Researcher: What surface of the target does this binder cover?

Modeller: The target is a DUF488 family protein from Actinomycetota. The binder, a helical miniprotein of 91 residues, lies across a loop and nearby helices, where arginines surround tryptophan and leucine side chains. Structures and binding effects alike are computed estimates, with no experimental test behind them.

Researcher: The target sequence is: MTARVGYRRIYESATPQDGKRVLVDRLWPRGVSKEKAGLDAWLRDVAPSADLRRWYHHDPRRYDEFRRRYFAELEDSDHEAALERLRDLAARAKVTLLTATKDVDHSEAAALAEWLDGS

The starting binder is: MSKREKALAFIEEVAERFKSLYERAKERAKASSGEDKKELREMAYEIGMYKMVSQEFVKEFKESGDEEVLEDSKLAYISLKMLEKEFEKFQ

Backbone model:
Amino acid sequence: MTARVGYRRIYESATPQDGKRVLVDRLWPRGVSKEKAGLDAWLRDVAPSADLRRWYHHDPRRYDEFRRRYFAELEDSDHEAALERLRDLAARAKVTLLTATKDVDHSEAAALAEWLDGS
Amino acid sequence: MSKREKALAFIEEVAERFKSLYERAKERAKASSGEDKKELREMAYEIGMYKMVSQEFVKEFKESGDEEVLEDSKLAYISLKMLEKEFEKFQ
Repeated sequence: MTARVGYRRIYESATPQDGKRVLVDRLWPRGVSKEKAGLDAWLRDVAPSADLRRWYHHDPRRYDEFRRRYFAELEDSDHEAALERLRDLAARAKVTLLTATKDVDHSEAAALAEWLDGS
Repeated sequence: MSKREKALAFIEEVAERFKSLYERAKERAKASSGEDKKELREMAYEIGMYKMVSQEFVKEFKESGDEEVLEDSKLAYISLKMLEKEFEKFQ
């Protein structure tokens, strides 16, 4: 693995420094058109389970435990195909993970970036 | 109806309403011009993404009965209601 994996909020304007733009939310972000998204991929199957997302509820006090549980889920076969595709993208170029989550530093995208290679 | 049958009925309703809204947004866009047409096309794209996802929920739930799929469909339902309300602007 040679390319860095970053993360940003999908509502911020795309930049050339984003490289490959990959949405990792389970559901499509509200108010985002195709043009504004500028996606190279939408890998919704990499997202945390519904149970984990509901438990976390974007509470930053729970982020360390969320990371631990999400990392455990990523070792499960349910995410394998999406992770393989993501690793292939990251091996070839800079990848920026995108999320609608407002507190992006405590998001699933931030956790996934850390798991893969950090941001 | 059983718990599983009730869940499937809800998931199917969400998918069907996204499909209906998608088709209505496309048709209204064809009948529009100027800024309304542009706005309706952008809305139709977003609705189309939800239509696709909600149809996948039906398929996934039929295969697994996984309660996680029902929970995702409930979240999509919130977006459905918001998009239906936004579309009323063009009625």

What does p.Tyr45Asp/p.Val53Glu, in the binder's second helix, do?

Modeller: This mutant is predicted to bind more weakly, so the parent sequence, meaning the best design so far, stays. Asp45 loses the tyrosine's packing against target Trp28 and gains backbone hydrogen bonds, but sits near the like charge of target Glu35. Glu53 trades contact with target Trp42 and Arg44 for Leu27 and the Trp28 backbone. Repulsion may contribute, though neither change is tested alone.

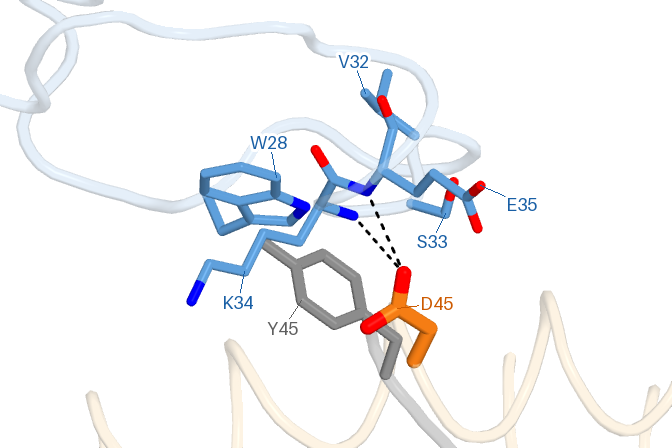
The p.Tyr45Asp change beside target Trp28, Ser33, Lys34 and Glu35, with the old side chain gray, the new one orange and target residues blue. The close-ups each come from a single predicted structure, whose polar contacts are dashed; a bond that most other predictions lack is treated as absent in the text.

Researcher: And p.Gly48Val, in the same helix?

Modeller: It is computed to be unfavorable and is dropped. Neither glycine nor valine steadily touches the target, so the contacts don't explain why.

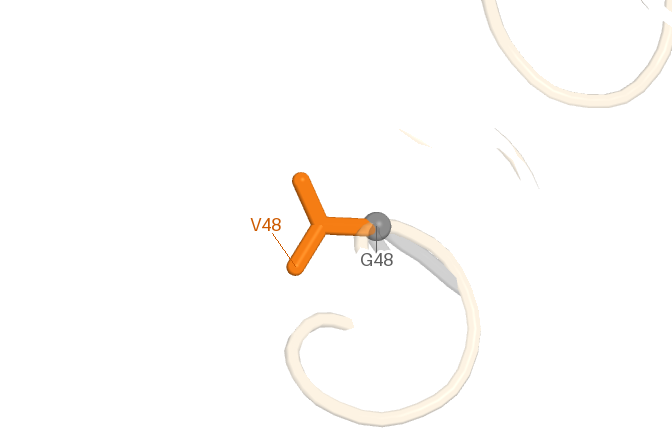
The p.Gly48Val change, with no target residue near enough to draw.

Researcher: What about p.Val53Asn?

Modeller: That mutant is predicted to bind more tightly and becomes the parent sequence. Valine rests against target Trp42 and Arg44. Asparagine keeps Trp42, adds Leu27 and hydrogen bonds to the backbone of target Arg26 and Trp28. Its neutral amide can both donate and accept hydrogen bonds, which probably suits this loop.

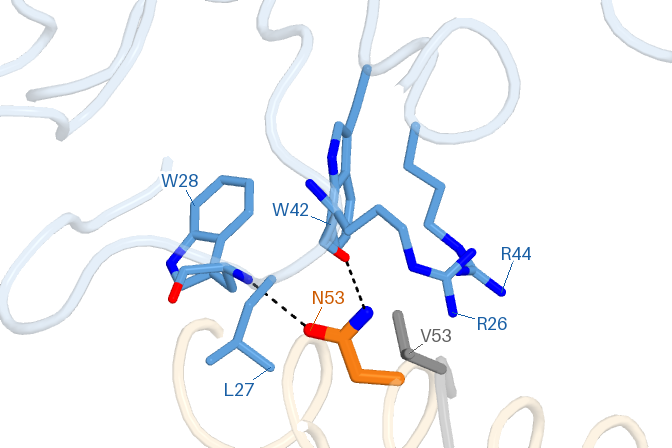
The p.Val53Asn change among target Arg26, Leu27, Trp28, Trp42 and Arg44.

Researcher: Still in the second helix, how does p.Glu46Ile/p.Phe57Met fare?

Modeller: It is predicted to be very harmful and is discarded. Ile46 touches target Trp28 and Ser33 but cannot make glutamate's hydrogen bond to the Gly31 backbone, while Met57 loses phenylalanine's contact with target Leu27. The binder shifts, and although its Glu56 gains contacts, its Tyr50 and Asn53 lose bonds to the backbone of target Trp28 and Arg26, respectively.

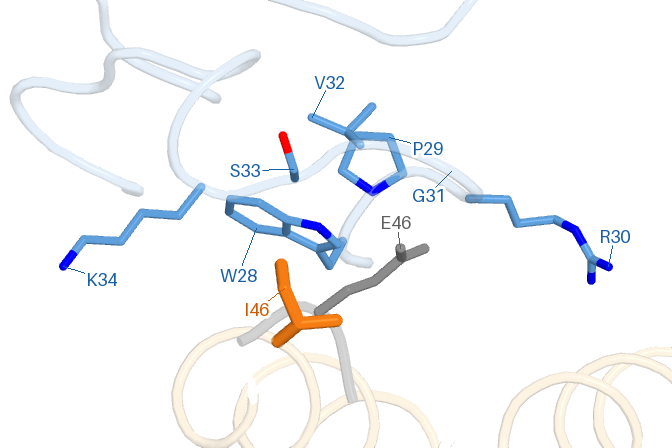
The p.Glu46Ile change beside the target stretch from Trp28 to Lys34.

Researcher: And p.Met49Glu/p.Phe57Leu, along that helix?

Modeller: The pair is computed to be strongly unfavorable, leaving the parent sequence in place. Met49 normally lies against target Trp28 and Trp42, and Phe57 against target Leu27. The mutant cannot be placed reliably, so its contacts are unknown. Burying a charge against tryptophans is one plausible cost.

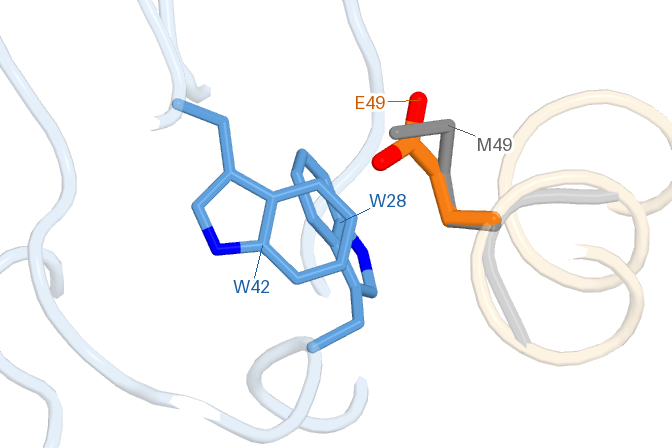
The p.Met49Glu change near target Trp28 and Trp42, with the mutant laid onto the earlier design's pose.

Researcher: What happens with p.Glu56Gln/p.Glu60Leu, later in the second helix?

Modeller: Weaker binding is predicted, so neither is kept. Glu56 forms a salt bridge with target Arg44, and Glu60 with target Arg26 and Arg44. Glutamine offers Arg44 only a hydrogen bond, and leucine just grazes Arg26. Losing charge pairing at this basic patch is the likely cause.

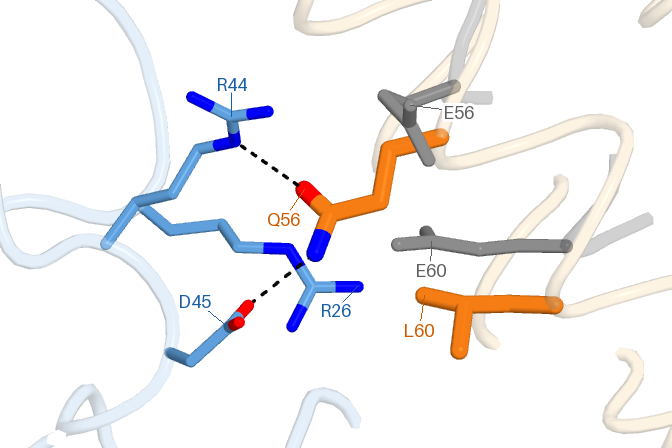
The p.Glu56Gln/p.Glu60Leu changes beside target Arg26, Arg44 and Asp45.

Researcher: In the third helix, what of p.Glu68Asp/p.Ser79Ala?

Modeller: This is predicted to be helpful, and both changes carry forward. Glu68 touches target Ala50 and Arg54, whereas the shorter aspartate touches Ala50 and Asp51, bonding to the latter's backbone despite their like charges. Ala79 settles against target Arg30, which serine hardly reaches. Either change could supply the gain.

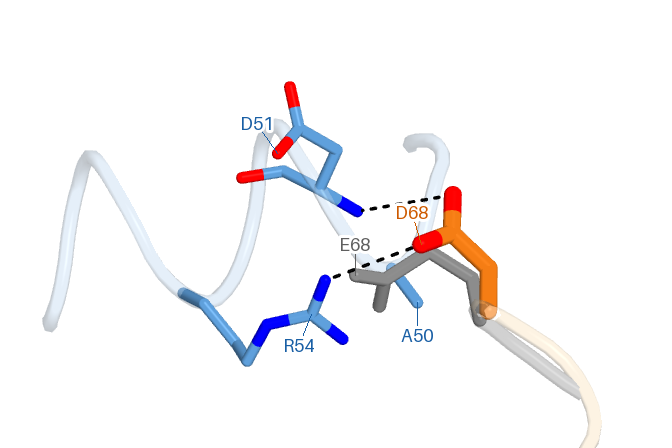
The p.Glu68Asp change near target Ala50, Asp51 and Arg54, with the old binder laid onto the new pose.

Researcher: How about p.Asn53Asp/p.Glu60Val/p.Asp72Leu, spanning both helices?

Modeller: It is computed to be unfavorable and is set aside. Asp53 gains salt bridges with target Arg26 and Arg44 but gives up asparagine's backbone bonds. Val60 loses its pairing with those arginines, and Leu72 exchanges salt bridges to target Arg26 and Arg53 for packing against Arg26 and Leu27. The new contacts apparently don't repay the losses.

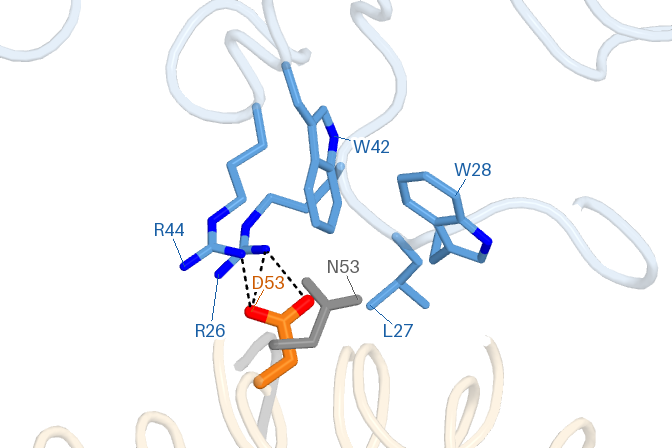
The p.Asn53Asp change among target Arg26, Leu27, Trp28, Trp42 and Arg44.

Researcher: And p.Met49Phe/p.Leu75Met/p.Glu86Pro?

Modeller: This mutant is predicted to bind far more weakly and is rejected. In the parent sequence, Met49 meets target Trp28 and Trp42, while in the third helix Leu75 touches target Leu27 and Glu86 pairs with target Arg30. No dependable arrangement emerges for the mutant. A rigid ring may fit poorly, or proline may disturb the helix.

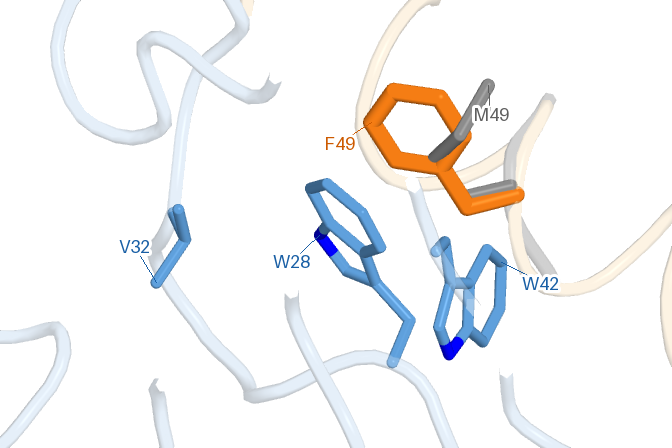
The p.Met49Phe change near target Trp28, Val32 and Trp42, with the mutant laid onto the earlier design's pose.

Researcher: What does p.Tyr50Lys do in the second helix?

Modeller: It is predicted to be very harmful, so tyrosine stays. Tyr50 lies against target Trp28 and Arg30 and hydrogen bonds to the Trp28 backbone. Lysine makes no lasting contact, and the binder sits differently. The ring and hydroxyl probably anchor it where a positive charge is unwelcome.

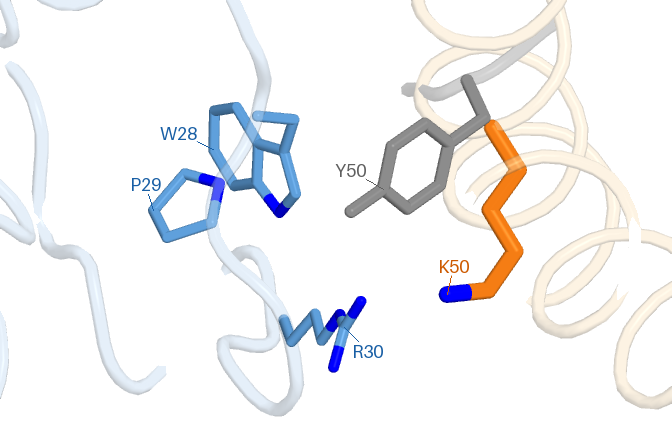
The p.Tyr50Lys change beside target Trp28, Pro29 and Arg30.

Researcher: What about p.Glu60Asp/p.Asp66Lys?

Modeller: The pair is computed to be favorable and joins the parent sequence. Asp60 keeps the salt bridge to target Arg26 but loses Arg44. Binder position 66, in the loop between the second and third helices, has no steady contact before or after. These contacts leave the gain unexplained.

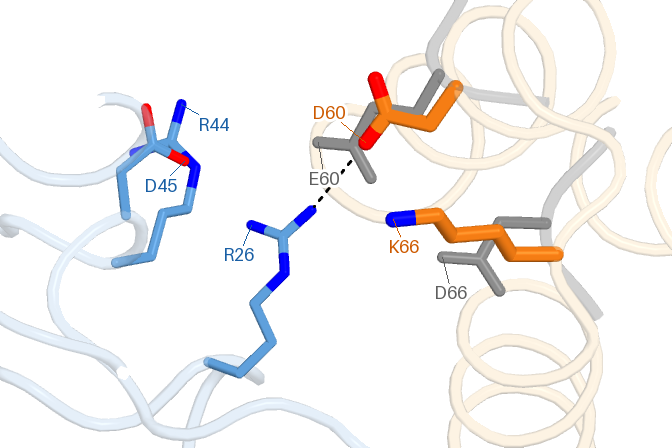
The p.Glu60Asp/p.Asp66Lys changes, with target Arg26, Arg44 and Asp45.

Researcher: And p.Lys3Glu/p.Met82Glu, in the first and third helices?

Modeller: They are predicted to be harmless but no improvement, so the parent sequence stands. Binder position 3 makes no steady contact either way. Met82 only brushes target Arg30, whereas glutamate forms a salt bridge with it. The cost of stripping water from the charges may offset that attraction.

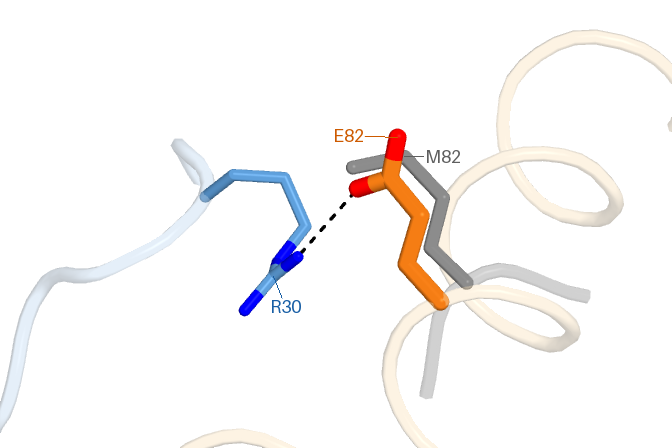
The p.Met82Glu change beside target Arg30.

Researcher: How does p.Met52Ile/p.Phe57Met/p.Asp68Asn compare?

Modeller: Much weaker binding is predicted, and none is kept. In the second helix, Met52 covers target Trp42 and Arg44, but isoleucine merely skims Arg44, and Met57 scarcely reaches target Leu27, where phenylalanine sits. Asn68 keeps target Ala50 and hydrogen bonds to Asp51 without the charge conflict, so lost hydrophobic packing seems the likelier cause.

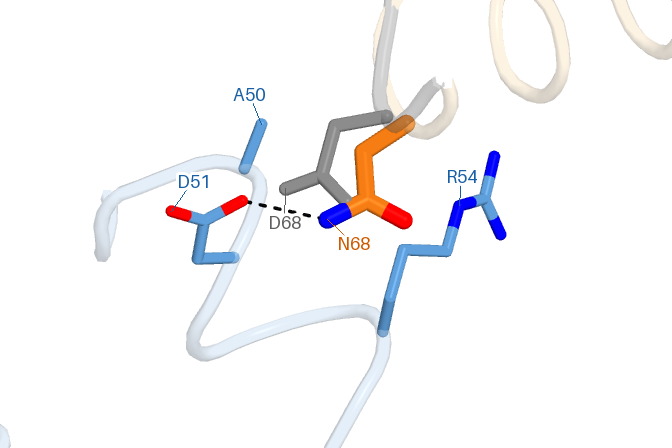
The p.Asp68Asn change near target Ala50, Asp51 and Arg54, with the old binder laid onto the new pose.

Researcher: What happens with p.Tyr45Gly/p.Glu63Arg/p.Ala76Leu?

Modeller: This mutant is predicted to bind more tightly and becomes the parent sequence. Gly45 gives up tyrosine's packing against target Trp28, Ser33 and Lys34, but its backbone hydrogen bonds to that of Lys34, perhaps because it can approach more closely. In the third helix, Leu76 rests on target Leu27, which alanine hardly reaches. Position 63, in the second helix, has no steady contact either way. Binder Glu42 also gains a salt bridge to target Lys36, and binder Glu46 gains packing against target Gly31 and Val32, while binder Glu71 loses packing against target Arg54. No single change can take the credit.

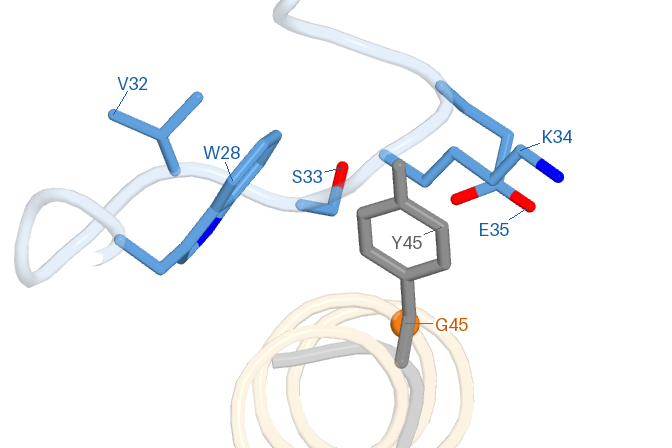
The p.Tyr45Gly change beside target Trp28, Ser33, Lys34 and Glu35.

Researcher: And p.Met49Lys/p.Glu86Asp?

Modeller: It is computed to be strongly unfavorable and is dropped. Met49 nestles against target Trp28, Lys34 and Trp42, and Glu86 pairs with target Arg30. The mutant's placement is too uncertain to read contacts from, but a charge may suit that largely hydrophobic site poorly, and aspartate has less reach.

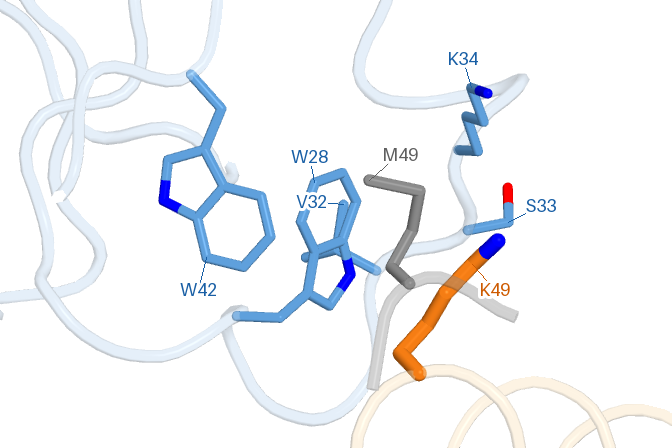
The p.Met49Lys change near target Trp28, Lys34 and Trp42.

Researcher: What about p.Asp60Arg/p.Leu76Phe?

Modeller: That pair is predicted to be very harmful and is not adopted. Arg60 swaps a salt bridge with target Arg26 for one with target Asp45, and Phe76 still touches target Leu27. Elsewhere, binder Gly45 loses its bond to target Lys34, and binder Asn53 and Phe57 lose their hold on target Arg26. The larger side chains may nudge the binder out of position.

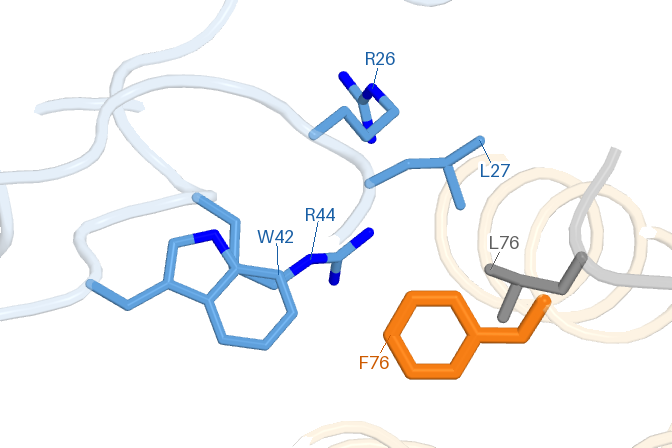
The p.Leu76Phe change among target Arg26, Leu27, Trp42 and Arg44.

Researcher: Which design is best overall?

Modeller: It carries p.Tyr45Gly/p.Val53Asn/p.Glu60Asp/p.Glu63Arg/p.Asp66Lys/p.Glu68Asp/p.Ala76Leu/p.Ser79Ala and is predicted to bind far more tightly than the start. Its interface is modelled with confidence, and here binder Lys66 does form a salt bridge, with target Asp78.

Its sequence is: MSKREKALAFIEEVAERFKSLYERAKERAKASSGEDKKELREMAGEIGMYKMNSQEFVKDFKRSGKEDVLEDSKLLYIALKMLEKEFEKFQ

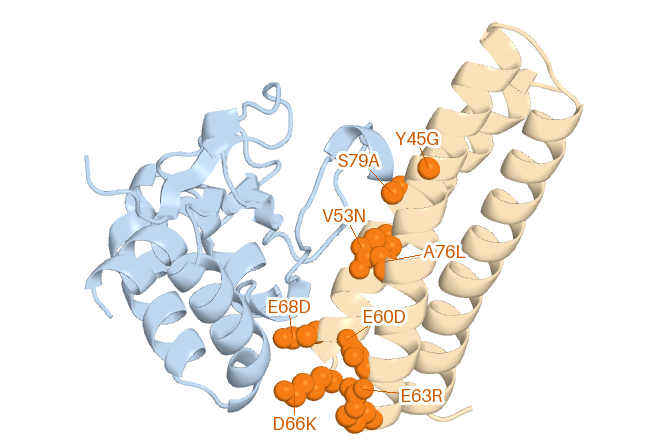
The whole final complex, with the target pale blue, the binder pale orange and side chains that differ from the start as orange spheres.

Researcher: So what does this target want from a binder?

Modeller: The predictions favor hydrogen bonds to the backbone of the target stretch from Arg26 to Lys34, made by binder Gly45, Glu46, Tyr50 and Asn53. Single changes support the aromatic, hydrogen-bonding tyrosine at 50 and the small amide at 53 most directly.

They also favor a hydrophobic center, with flexible methionines at binder positions 49 and 52 against the target's tryptophans, and binder Phe57, Leu75 and Leu76 around target Leu27. Around it, acids at binder positions 42, 46, 60, 71, 72 and 86 meet the target's positive charges, though an extra salt bridge doesn't guarantee a gain.

They argue against valine at 48 and lysine at 50. On the less direct evidence of combined changes, they also discourage replacing Met49 or Phe57, removing the acids that face target Arg26, and pairing arginine at 60 with phenylalanine at 76.